# Mutating a minibinder against an archaeal (Fe-S)-binding protein

A tyrosine on a loop near the end of the target chain is the landmark of this site, and the starting binder gathers around its ring. The target is an (Fe-S)-binding protein from Archaea, or possibly one domain of it, and the binder is a helical miniprotein of 67 residues. All structures and outcomes here are computed, so they are plausible estimates and not measurements.

Target sequence: MIKKMSVETENTKREIKEIIDKCVKCGLCRELCPVLKVVREEGYSPRGKVVMFENDVFEKIVYDCTLCKACEKSCPANLKLCSAFIKAREILVKQKREPHEARDIMKNIEKTGNPYGVKEETD

Starting binder: SKRRKIKLKILLKMLQSPPSKLSEEERREIVKEMRKEGGKEVWKEMRKFAKQGKSLDDFIEYLINAN

Structure prediction before any mutation:
């Protein structure tokens, strides 16, 4: 399990813990979260993700977040929640568990200059 | 800034409509639409990140921390 995990992965987990350390689980971040309004499952809420991270659970659902910062604006502790969500995605990338879509976007950008792989000269 | 807001809109659109969910024709249309919204500038910056071996999430962090 710990084989191939880098020191960088453990540092990233520590950084996440520092961001969420002062969370009081009040749930105010849920009210403005657009993903939660659609999916309506606690695990997709900002608070739900904080609880998962506290338990060292990092799953692909962090990629459903739109990173709009609405949760940060409503957080009474001024937590940088979107930074924590990005760092959780970085853990998934290091573990090669990120969604193929994220990889495809960067590959398409590098190859064609757009995220969808559309060739400029044919369009 | 206004430029940052435009970049965030383009980013959000890419996340909501990833390539795997679109047909080839739909991809061509969304690229045209996003170019009208300032997408070319955003993609140029993303390409620099891609060539450096950086991830999509590295670029996202750059955007949300700019300002």
């Amino acid at each position: 399990m710990i084989k191939k995990m880098s020191v960088e992965t453990e540092n990233t987990k520590r950084e996440i813990k520092e961001i969420i350390d002062k969370c009081v689980k009040c749930g105010l971040c849920r009210e403005l979260c657009p993903v939660l309004k659609v999916v309506r499952e606690e695990g997709y809420s900002p608070r739900g993700k904080v609880v998962m991270f506290e338990n060292d659970v990092f799953e692909k659902i962090v990629y459903d977040c739109t990173l709009c910062k609405a949760c940060e604006k409503s957080c009474p502790a001024n937590l940088k929640l979107c930074s924590a969500f990005i760092k959780a995605r970085e853990i998934l990338v290091k573990q090669k568990r990120e969604p193929h879509e994220a990889r495809d976007i960067m590959k398409n950008i590098e190859k064609t200059g757009n995220p969808y792989g559309v060739k400029e000269e044919t369009d | 800034s206004k430029r940052r807001k435009i970049k965030l809109k383009i980013l959000l659109k890419m996340l909501q409509s990833p390539p795997s969910k679109l047909s080839e024709e739909e991809r061509r249309e969304i690229v045209k639409e996003m170019r009208k919204e300032g997408g070319k500038e955003v993609w140029k910056e993303m390409r620099k990140f891609a060539k450096q071996g950086k991830s999509l999430d590295d670029f996202i962090e750059y955007l949300i921390n700019a300002n």

The binder's first loop and helix 2 surround that tyrosine, target Tyr116. Helix 3 lies against target Ile109 and Glu110, while helix 4 reaches target Ile86 and Arg89. Every mutation is in the binder, and each mutant is compared with the baseline, the best design so far.

## Isoleucine in place of Lys5, valine in place of Lys21

The Ile5/Val21 mutant is predicted to underperform the baseline by a wide margin. Neither lysine has a steady partner on the target, yet the mutant finds no reliable placement, so contacts do not explain the loss. Trading charged side chains for hydrophobic, branched ones may disturb the binder itself. The starting design remains the baseline.

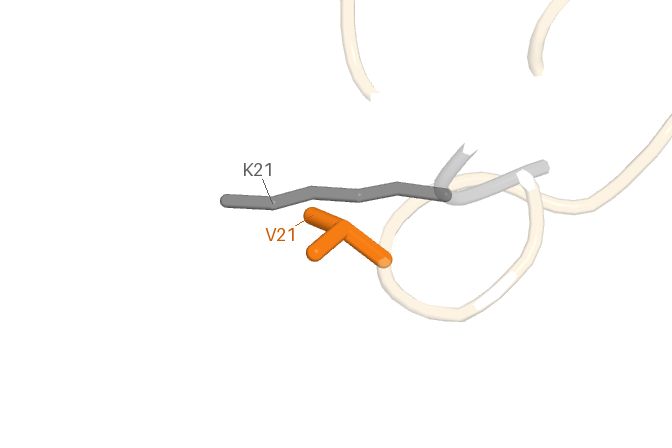
Valine in place of Lys21, laid onto the earlier pose with no target residue near enough to draw; close-ups show old side chains gray, new ones orange and target residues blue. These views use one predicted model apiece and draw its polar contacts as dashes; the text goes by what most predictions agree on, which may be fewer bonds.

## Glutamate in place of Arg27, phenylalanine in place of Arg28

When Glu27 and Phe28 are modeled, the complex is essentially unaffected. Both helix 2 positions keep their partners, target Tyr116 and Val118 respectively. These contacts seem to depend more on side-chain carbon than on positive charge. The mutations are not kept.

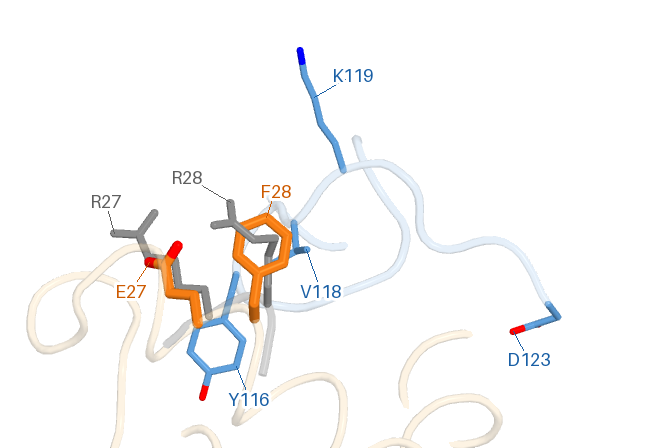
Glutamate in place of Arg27 and phenylalanine in place of Arg28, with target Tyr116, Val118, Lys119 and Asp123.

## Proline in place of Ala50, valine in place of Asp57

According to the prediction, Pro50 and Val57 make the binder worse at holding the target. In the baseline, Ala50 rests on target Glu110, and Asp57 forms a hydrogen bond with target Tyr63 and a salt bridge with target Arg89. The mutant's pose is too uncertain to read. Proline may break helix 3, and valine cannot make polar side-chain bonds. Both are dropped.

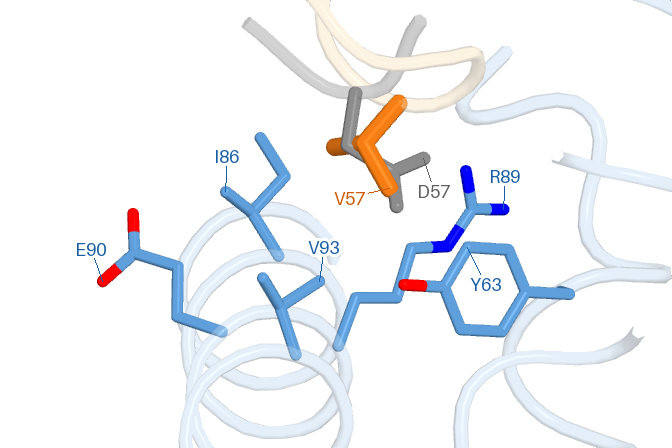
Valine in place of Asp57, with target Tyr63, Ile86, Arg89, Glu90 and Val93.

## Tryptophan in place of Met34, aspartate in place of Leu56

The Trp34/Asp56 mutant looks like a much worse binder in the prediction, with no dependable pose. Met34 ordinarily lies against target Tyr116, and Leu56 fills a hydrophobic patch of target Ala102, Ile105 and Met106. Burying a charge there is probably costly, though tryptophan could also crowd the tyrosine. The baseline stands.

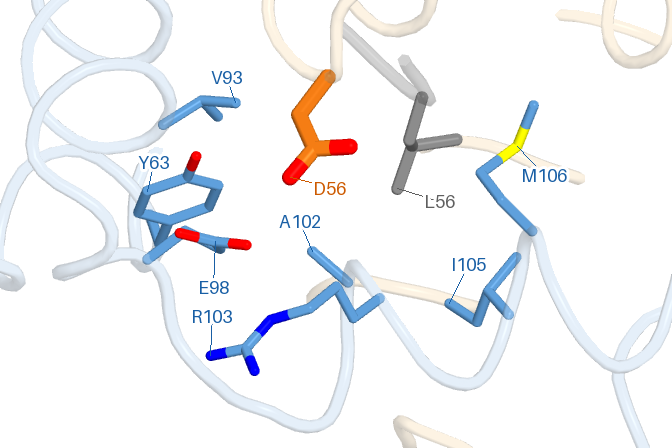
Aspartate in place of Leu56, laid onto the earlier pose near target Ala102, Ile105 and Met106.

## Methionine in place of Leu8, asparagine in place of Asp57

The Met8/Asn57 mutant is predicted to outperform the baseline. Met8 just grazes target Leu67, where leucine has no steady contact. Asn57 gives up aspartate's bonds to target Tyr63 and Arg89, but still leans on the arginine and hydrogen-bonds to the backbone of target Ile86. Unlike aspartate, an amide can donate that bond, and it may sit more easily near target Glu90. Binder Ser55 also reaches target Val93. This becomes the baseline.

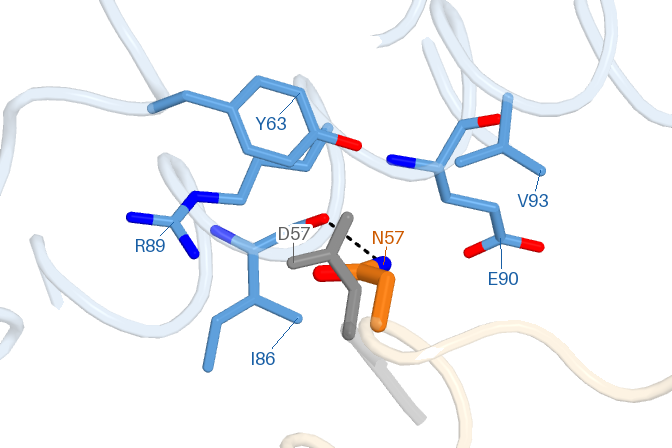
Asparagine in place of Asp57, with target Tyr63, Ile86, Arg89, Glu90 and Val93.

## Proline in place of Val31, leucine in place of Phe49

Modeling Pro31 and Leu49 strongly destabilizes the complex, and no trustworthy pose emerges. Baseline Val31 nestles among target Asn114, Tyr116 and Val118, whereas Phe49 only brushes target Met106. Proline lacks the backbone hydrogen a helix needs and may distort helix 2, although losing the phenylalanine could weaken the fold too. Neither is kept.

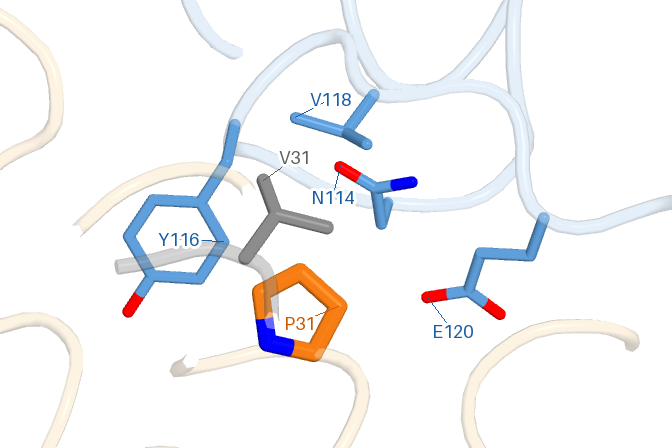
Proline in place of Val31, with target Asn114, Tyr116, Val118 and Glu120.

## Methionine in place of Ile30, glutamine in place of Ile60

By the prediction, Met30 and Gln60 make the binder better at holding the target. Met30 keeps isoleucine's contact with target Tyr116. Position 60 shifts from target Ile86 to Leu67 and gains a hydrogen bond to target Arg89, so glutamine plausibly suits this border between hydrophobic and charged surface.

In helix 1, Met8 and Met14 settle onto target Leu67 and Ile105, while binder Trp43 and Leu56 lose target Ile109 and Ile105, respectively. Both mutations carry forward.

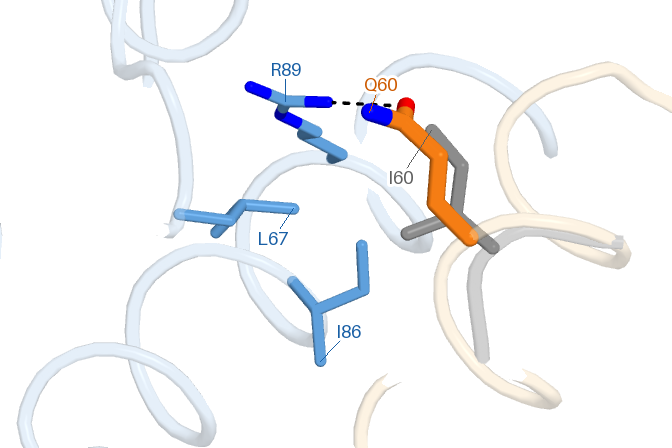
Glutamine in place of Ile60, with target Leu67, Ile86 and Arg89.

## Valine in place of Phe49, glutamate in place of Ala50

The Val49/Glu50 mutant looks like a worse binder in the model. Position 49 still only skims target Met106. Glu50 adds contact with that methionine but presses an acid against target Glu110, which may be unfavorable. Binder Met8 and Arg47 also lose target Leu67 and Gly113, respectively. The baseline is unchanged.

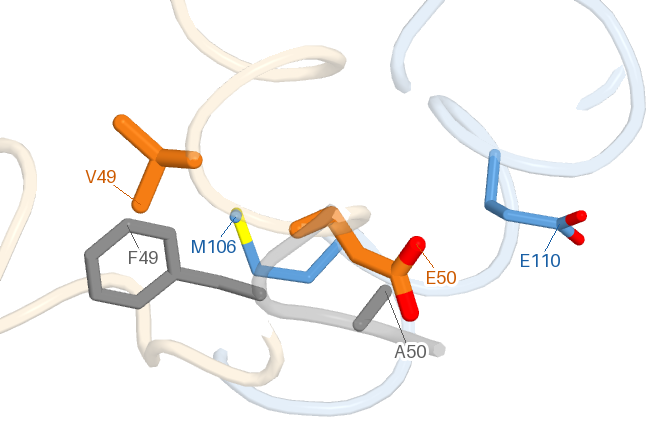
Valine in place of Phe49 and glutamate in place of Ala50, with target Met106 and Glu110.

## Lysine in place of Ser17, alanine in place of Arg35

The Lys17/Ala35 mutant is expected to perform like the baseline. Position 17 hydrogen-bonds to target Tyr116 through backbone, and the bond survives the new side chain. Ala35 abandons the salt bridge to target Glu120, suggesting that this bridge is dispensable unless the lysine compensates. The pair is not adopted.

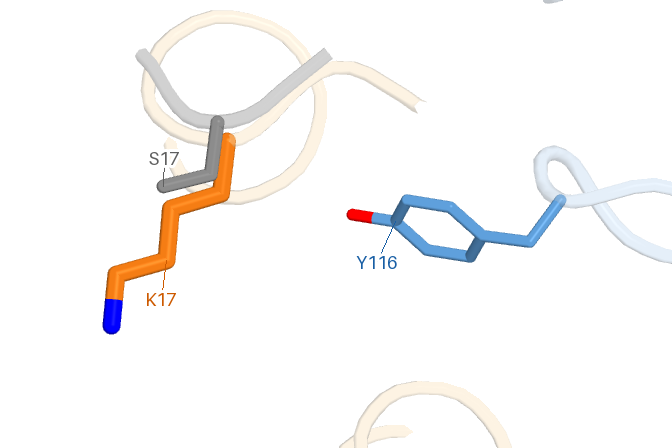
Lysine in place of Ser17, beside target Tyr116.

## Glutamate in place of Lys51, aspartate in place of Glu61

With Glu51 and Asp61 modeled, the complex is about as stable as before. Position 51 makes only glancing contact with target Glu110, whichever charge it bears. The shorter Asp61 still touches target Ile86 and no longer sits close to the like charge of target Glu90, without evident net benefit. The baseline stays.

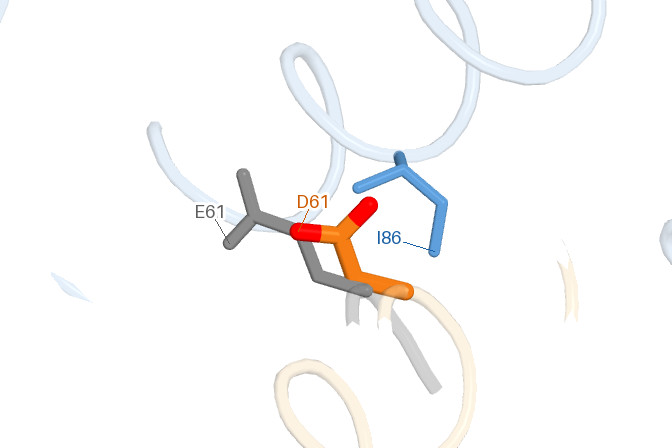
Aspartate in place of Glu61, beside target Ile86.

## Glutamine in place of Leu12, phenylalanine in place of Trp43

The prediction has Gln12 and Phe43 making the binder better at holding the target. Gln12 stays against target Thr66, a polar neighbor. Phe43 keeps tryptophan's contacts with target Asn114 and Pro115 and recovers Ile109, so the smaller ring may fit this corner more closely. Binder Val31, Ala50 and Ile64 pick up target Glu120, Met106 and Lys69, respectively. The pair joins the baseline, sharing the credit.

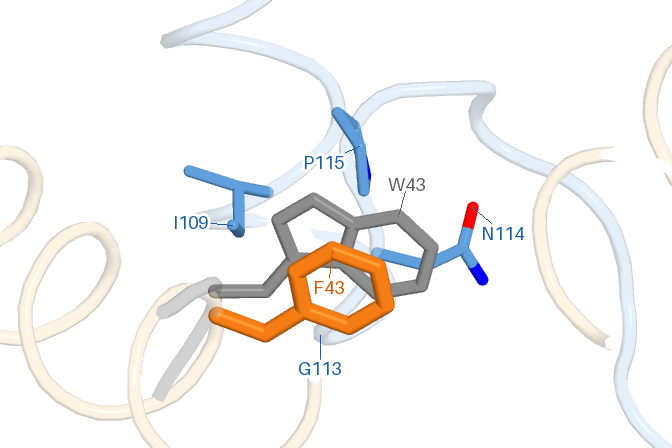
Phenylalanine in place of Trp43, with target Ile109, Gly113, Asn114 and Pro115.

## Phenylalanine in place of Pro19, valine in place of Leu56

The Phe19/Val56 mutant looks like a far worse binder in the prediction. Val56 keeps target Ala102 and Met106, while Phe19 retains target Tyr116 but exchanges Ile105 for Glu101. Its neighbors let go: binder Ser17 and Leu22 lose target Tyr116, and binder Pro18 loses target Glu101. Proline's rigid ring may be what shapes this loop. Both mutations are discarded.

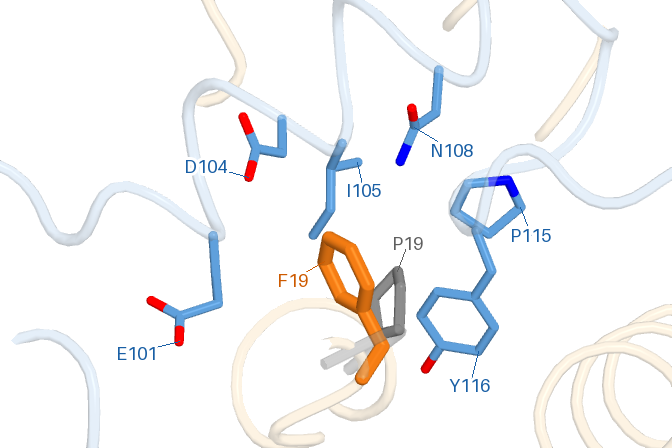
Phenylalanine in place of Pro19, with target residues including Glu101, Ile105 and Tyr116.

## Valine in place of Leu63, leucine in place of Ala66

The Val63/Leu66 mutant is computed to outperform the baseline. Neither position, in helix 4 and the tail beyond it, steadily touches the target before or after, so the interface offers no explanation. Better packing within the binder is one possibility. This is the new baseline.

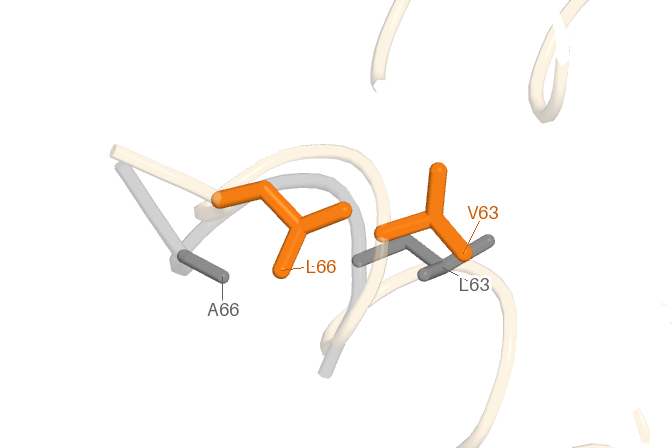
Valine in place of Leu63 and leucine in place of Ala66, with no target residue near enough to draw.

## Valine in place of Pro19, methionine in place of Leu56

When Val19 and Met56 are modeled, the complex is destabilized. Met56 covers the same hydrophobic patch as leucine. Val19 keeps target Tyr116 but, like phenylalanine, loses target Ile105, and binder Val31 slips off target Val118. This again points toward proline, though both mutants also alter Leu56. Neither change is kept.

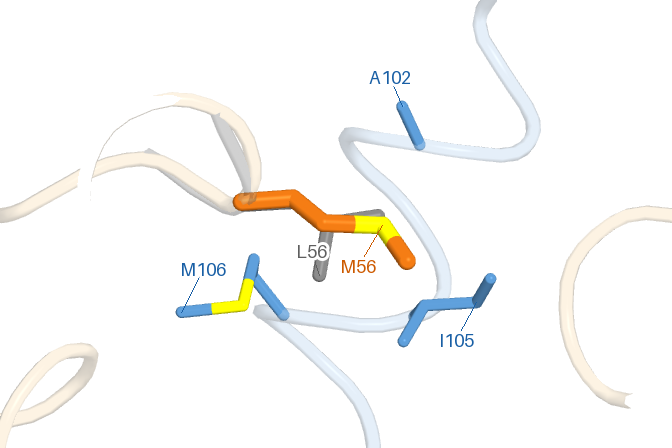
Methionine in place of Leu56, with target Ala102, Ile105 and Met106.

## Histidine in place of Gln12, asparagine in place of Pro18

According to the prediction, His12 and Asn18 leave the binder no better or worse at holding the target. His12 adds target Asp64 to Thr66, and Asn18 stays on target Glu101. Binder Leu15 gains target Tyr63 and Ala102, but binder Ser17 and Leu22 lose target Tyr116. Gains and losses may cancel, and the baseline remains.

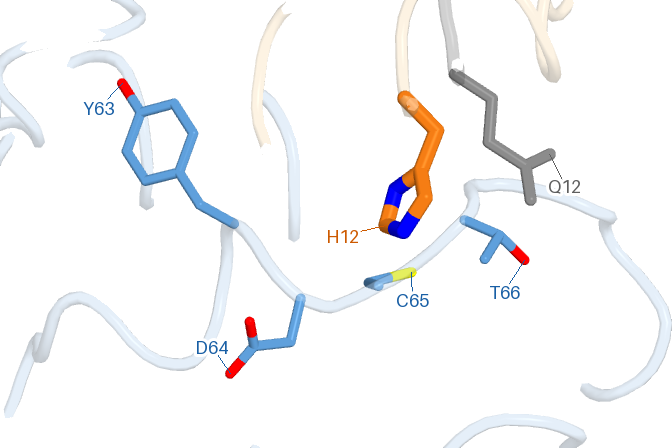
Histidine in place of Gln12, with target Tyr63, Asp64, Cys65 and Thr66.

## Glutamine in place of Arg47, isoleucine in place of Ala50

The Gln47/Ile50 mutant looks like a weaker binder in the model. Arg47 hydrogen-bonds to the backbone of target Ile109, Glu110 and Lys111, at a helix end where exposed carbonyls welcome a positive group. Gln47 loses the Lys111 bond and the packing against target Glu110 and Gly113. Ile50 spreads onto target Met106 and Ile109, perhaps displacing binder Phe43, which loses Ile109. Both are set aside.

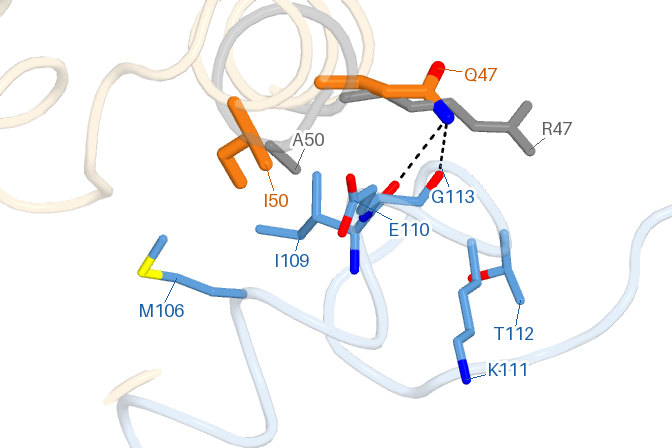
Glutamine in place of Arg47 and isoleucine in place of Ala50, with target Met106 and Ile109 through Gly113.

## Aspartate in place of Arg4, phenylalanine in place of Arg27

The Asp4/Phe27 mutant is predicted to fall far short of the baseline. Asp4 removes a like charge near target Lys69 but finds no partner, and Phe27 keeps arginine's contacts with target Tyr116 and Val118. Binder Leu22, Val31 and Asn57 lose their links to target Tyr116, Val118 and Ile86, respectively. The local contacts leave the size of the loss unexplained. The baseline holds.

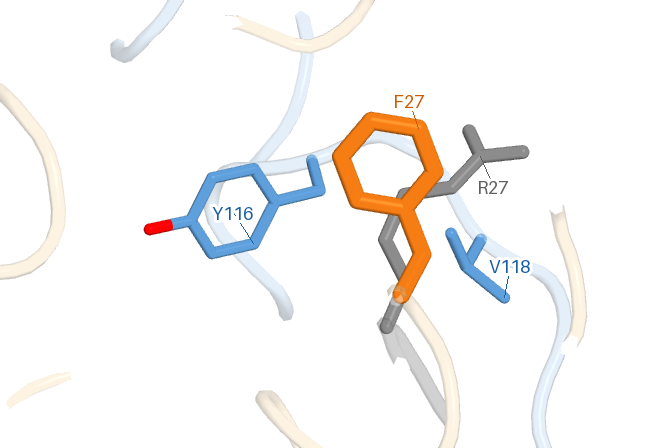
Phenylalanine in place of Arg27, with target Tyr116 and Val118.

## Lysine in place of Ser20, lysine in place of Arg35

Modeling Lys20 and Lys35 destabilizes the complex. Ser20 only grazes target Glu101, whereas Lys20 forms a salt bridge with target Asp104, and Lys35 preserves the bridge to target Glu120. These favorable-looking contacts do not account for the result. The lysines are not kept.

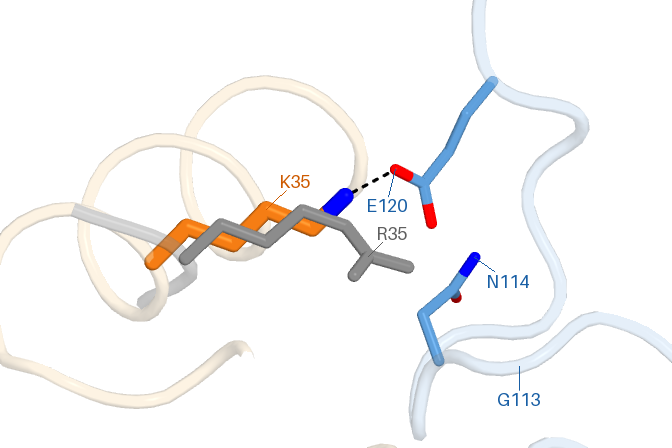
Lysine in place of Arg35, with target Gly113, Asn114 and Glu120.

## Isoleucine in place of Glu24, arginine in place of Asn57

In the prediction, Ile24 and Arg57 make the binder much worse at holding the target. Position 24 stays at the fringe of target Val118, which binder Val31 loses. Arg57 keeps the hydrogen bond to the backbone of target Ile86 and packs against Ile86, Arg89 and Glu90. A bulky cation beside target Arg89 may cost more than the extra contact earns. Both are dropped.

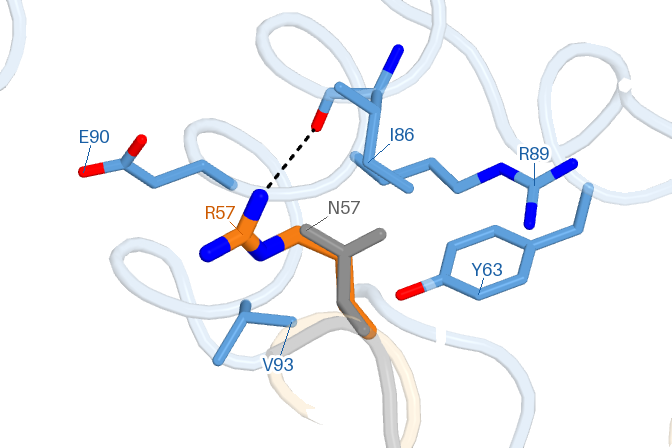
Arginine in place of Asn57, with target Tyr63, Ile86, Arg89, Glu90 and Val93.

## The resulting design

The best design carries Met8, Gln12, Met30, Phe43, Asn57, Gln60, Val63 and Leu66. It is predicted to bind far better than the start, with a confidently modeled interface.

Final binder: SKRRKIKMKILQKMLQSPPSKLSEEERREMVKEMRKEGGKEVFKEMRKFAKQGKSLNDFQEYVINLN

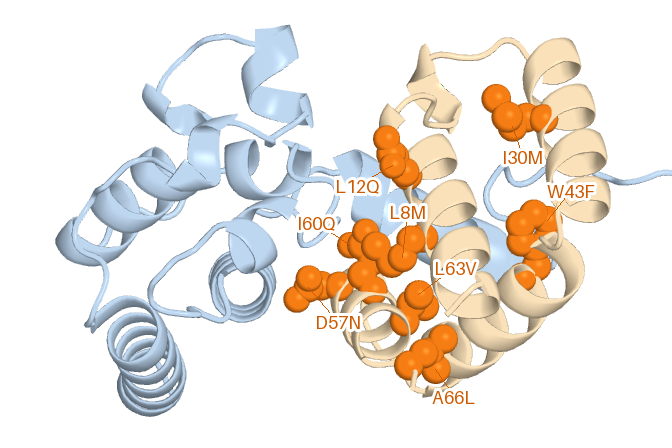
The final complex, with the target pale blue, the binder pale orange and side chains that differ from the start as orange spheres.

## What this target wants

Because the mutations come in pairs, preferences at single positions are inferences. The predictions favor a largely hydrophobic cradle for target Tyr116, made of binder Pro19, Leu22, Met30, Val31 and Met34. They also favor binder Phe43 against target Ile109 and Pro115, and binder Leu56 on target Ala102, Ile105 and Met106.

The favored polar anchors are binder Arg47, which caps the target helix at Ile109 to Lys111, and the neutral amides of binder Asn57 and Gln60 beside target Ile86 and Arg89. Binder position 50 seems best left small, since every replacement for alanine belongs to a mutant predicted to be worse.

The predictions disfavor prolines inside binder helices, replacement of Pro19, an acid at position 56, and valine or arginine at 57. Added salt bridges are no guarantee of improvement, and positions away from the interface deserve care, since changing them can move predicted binding in either direction.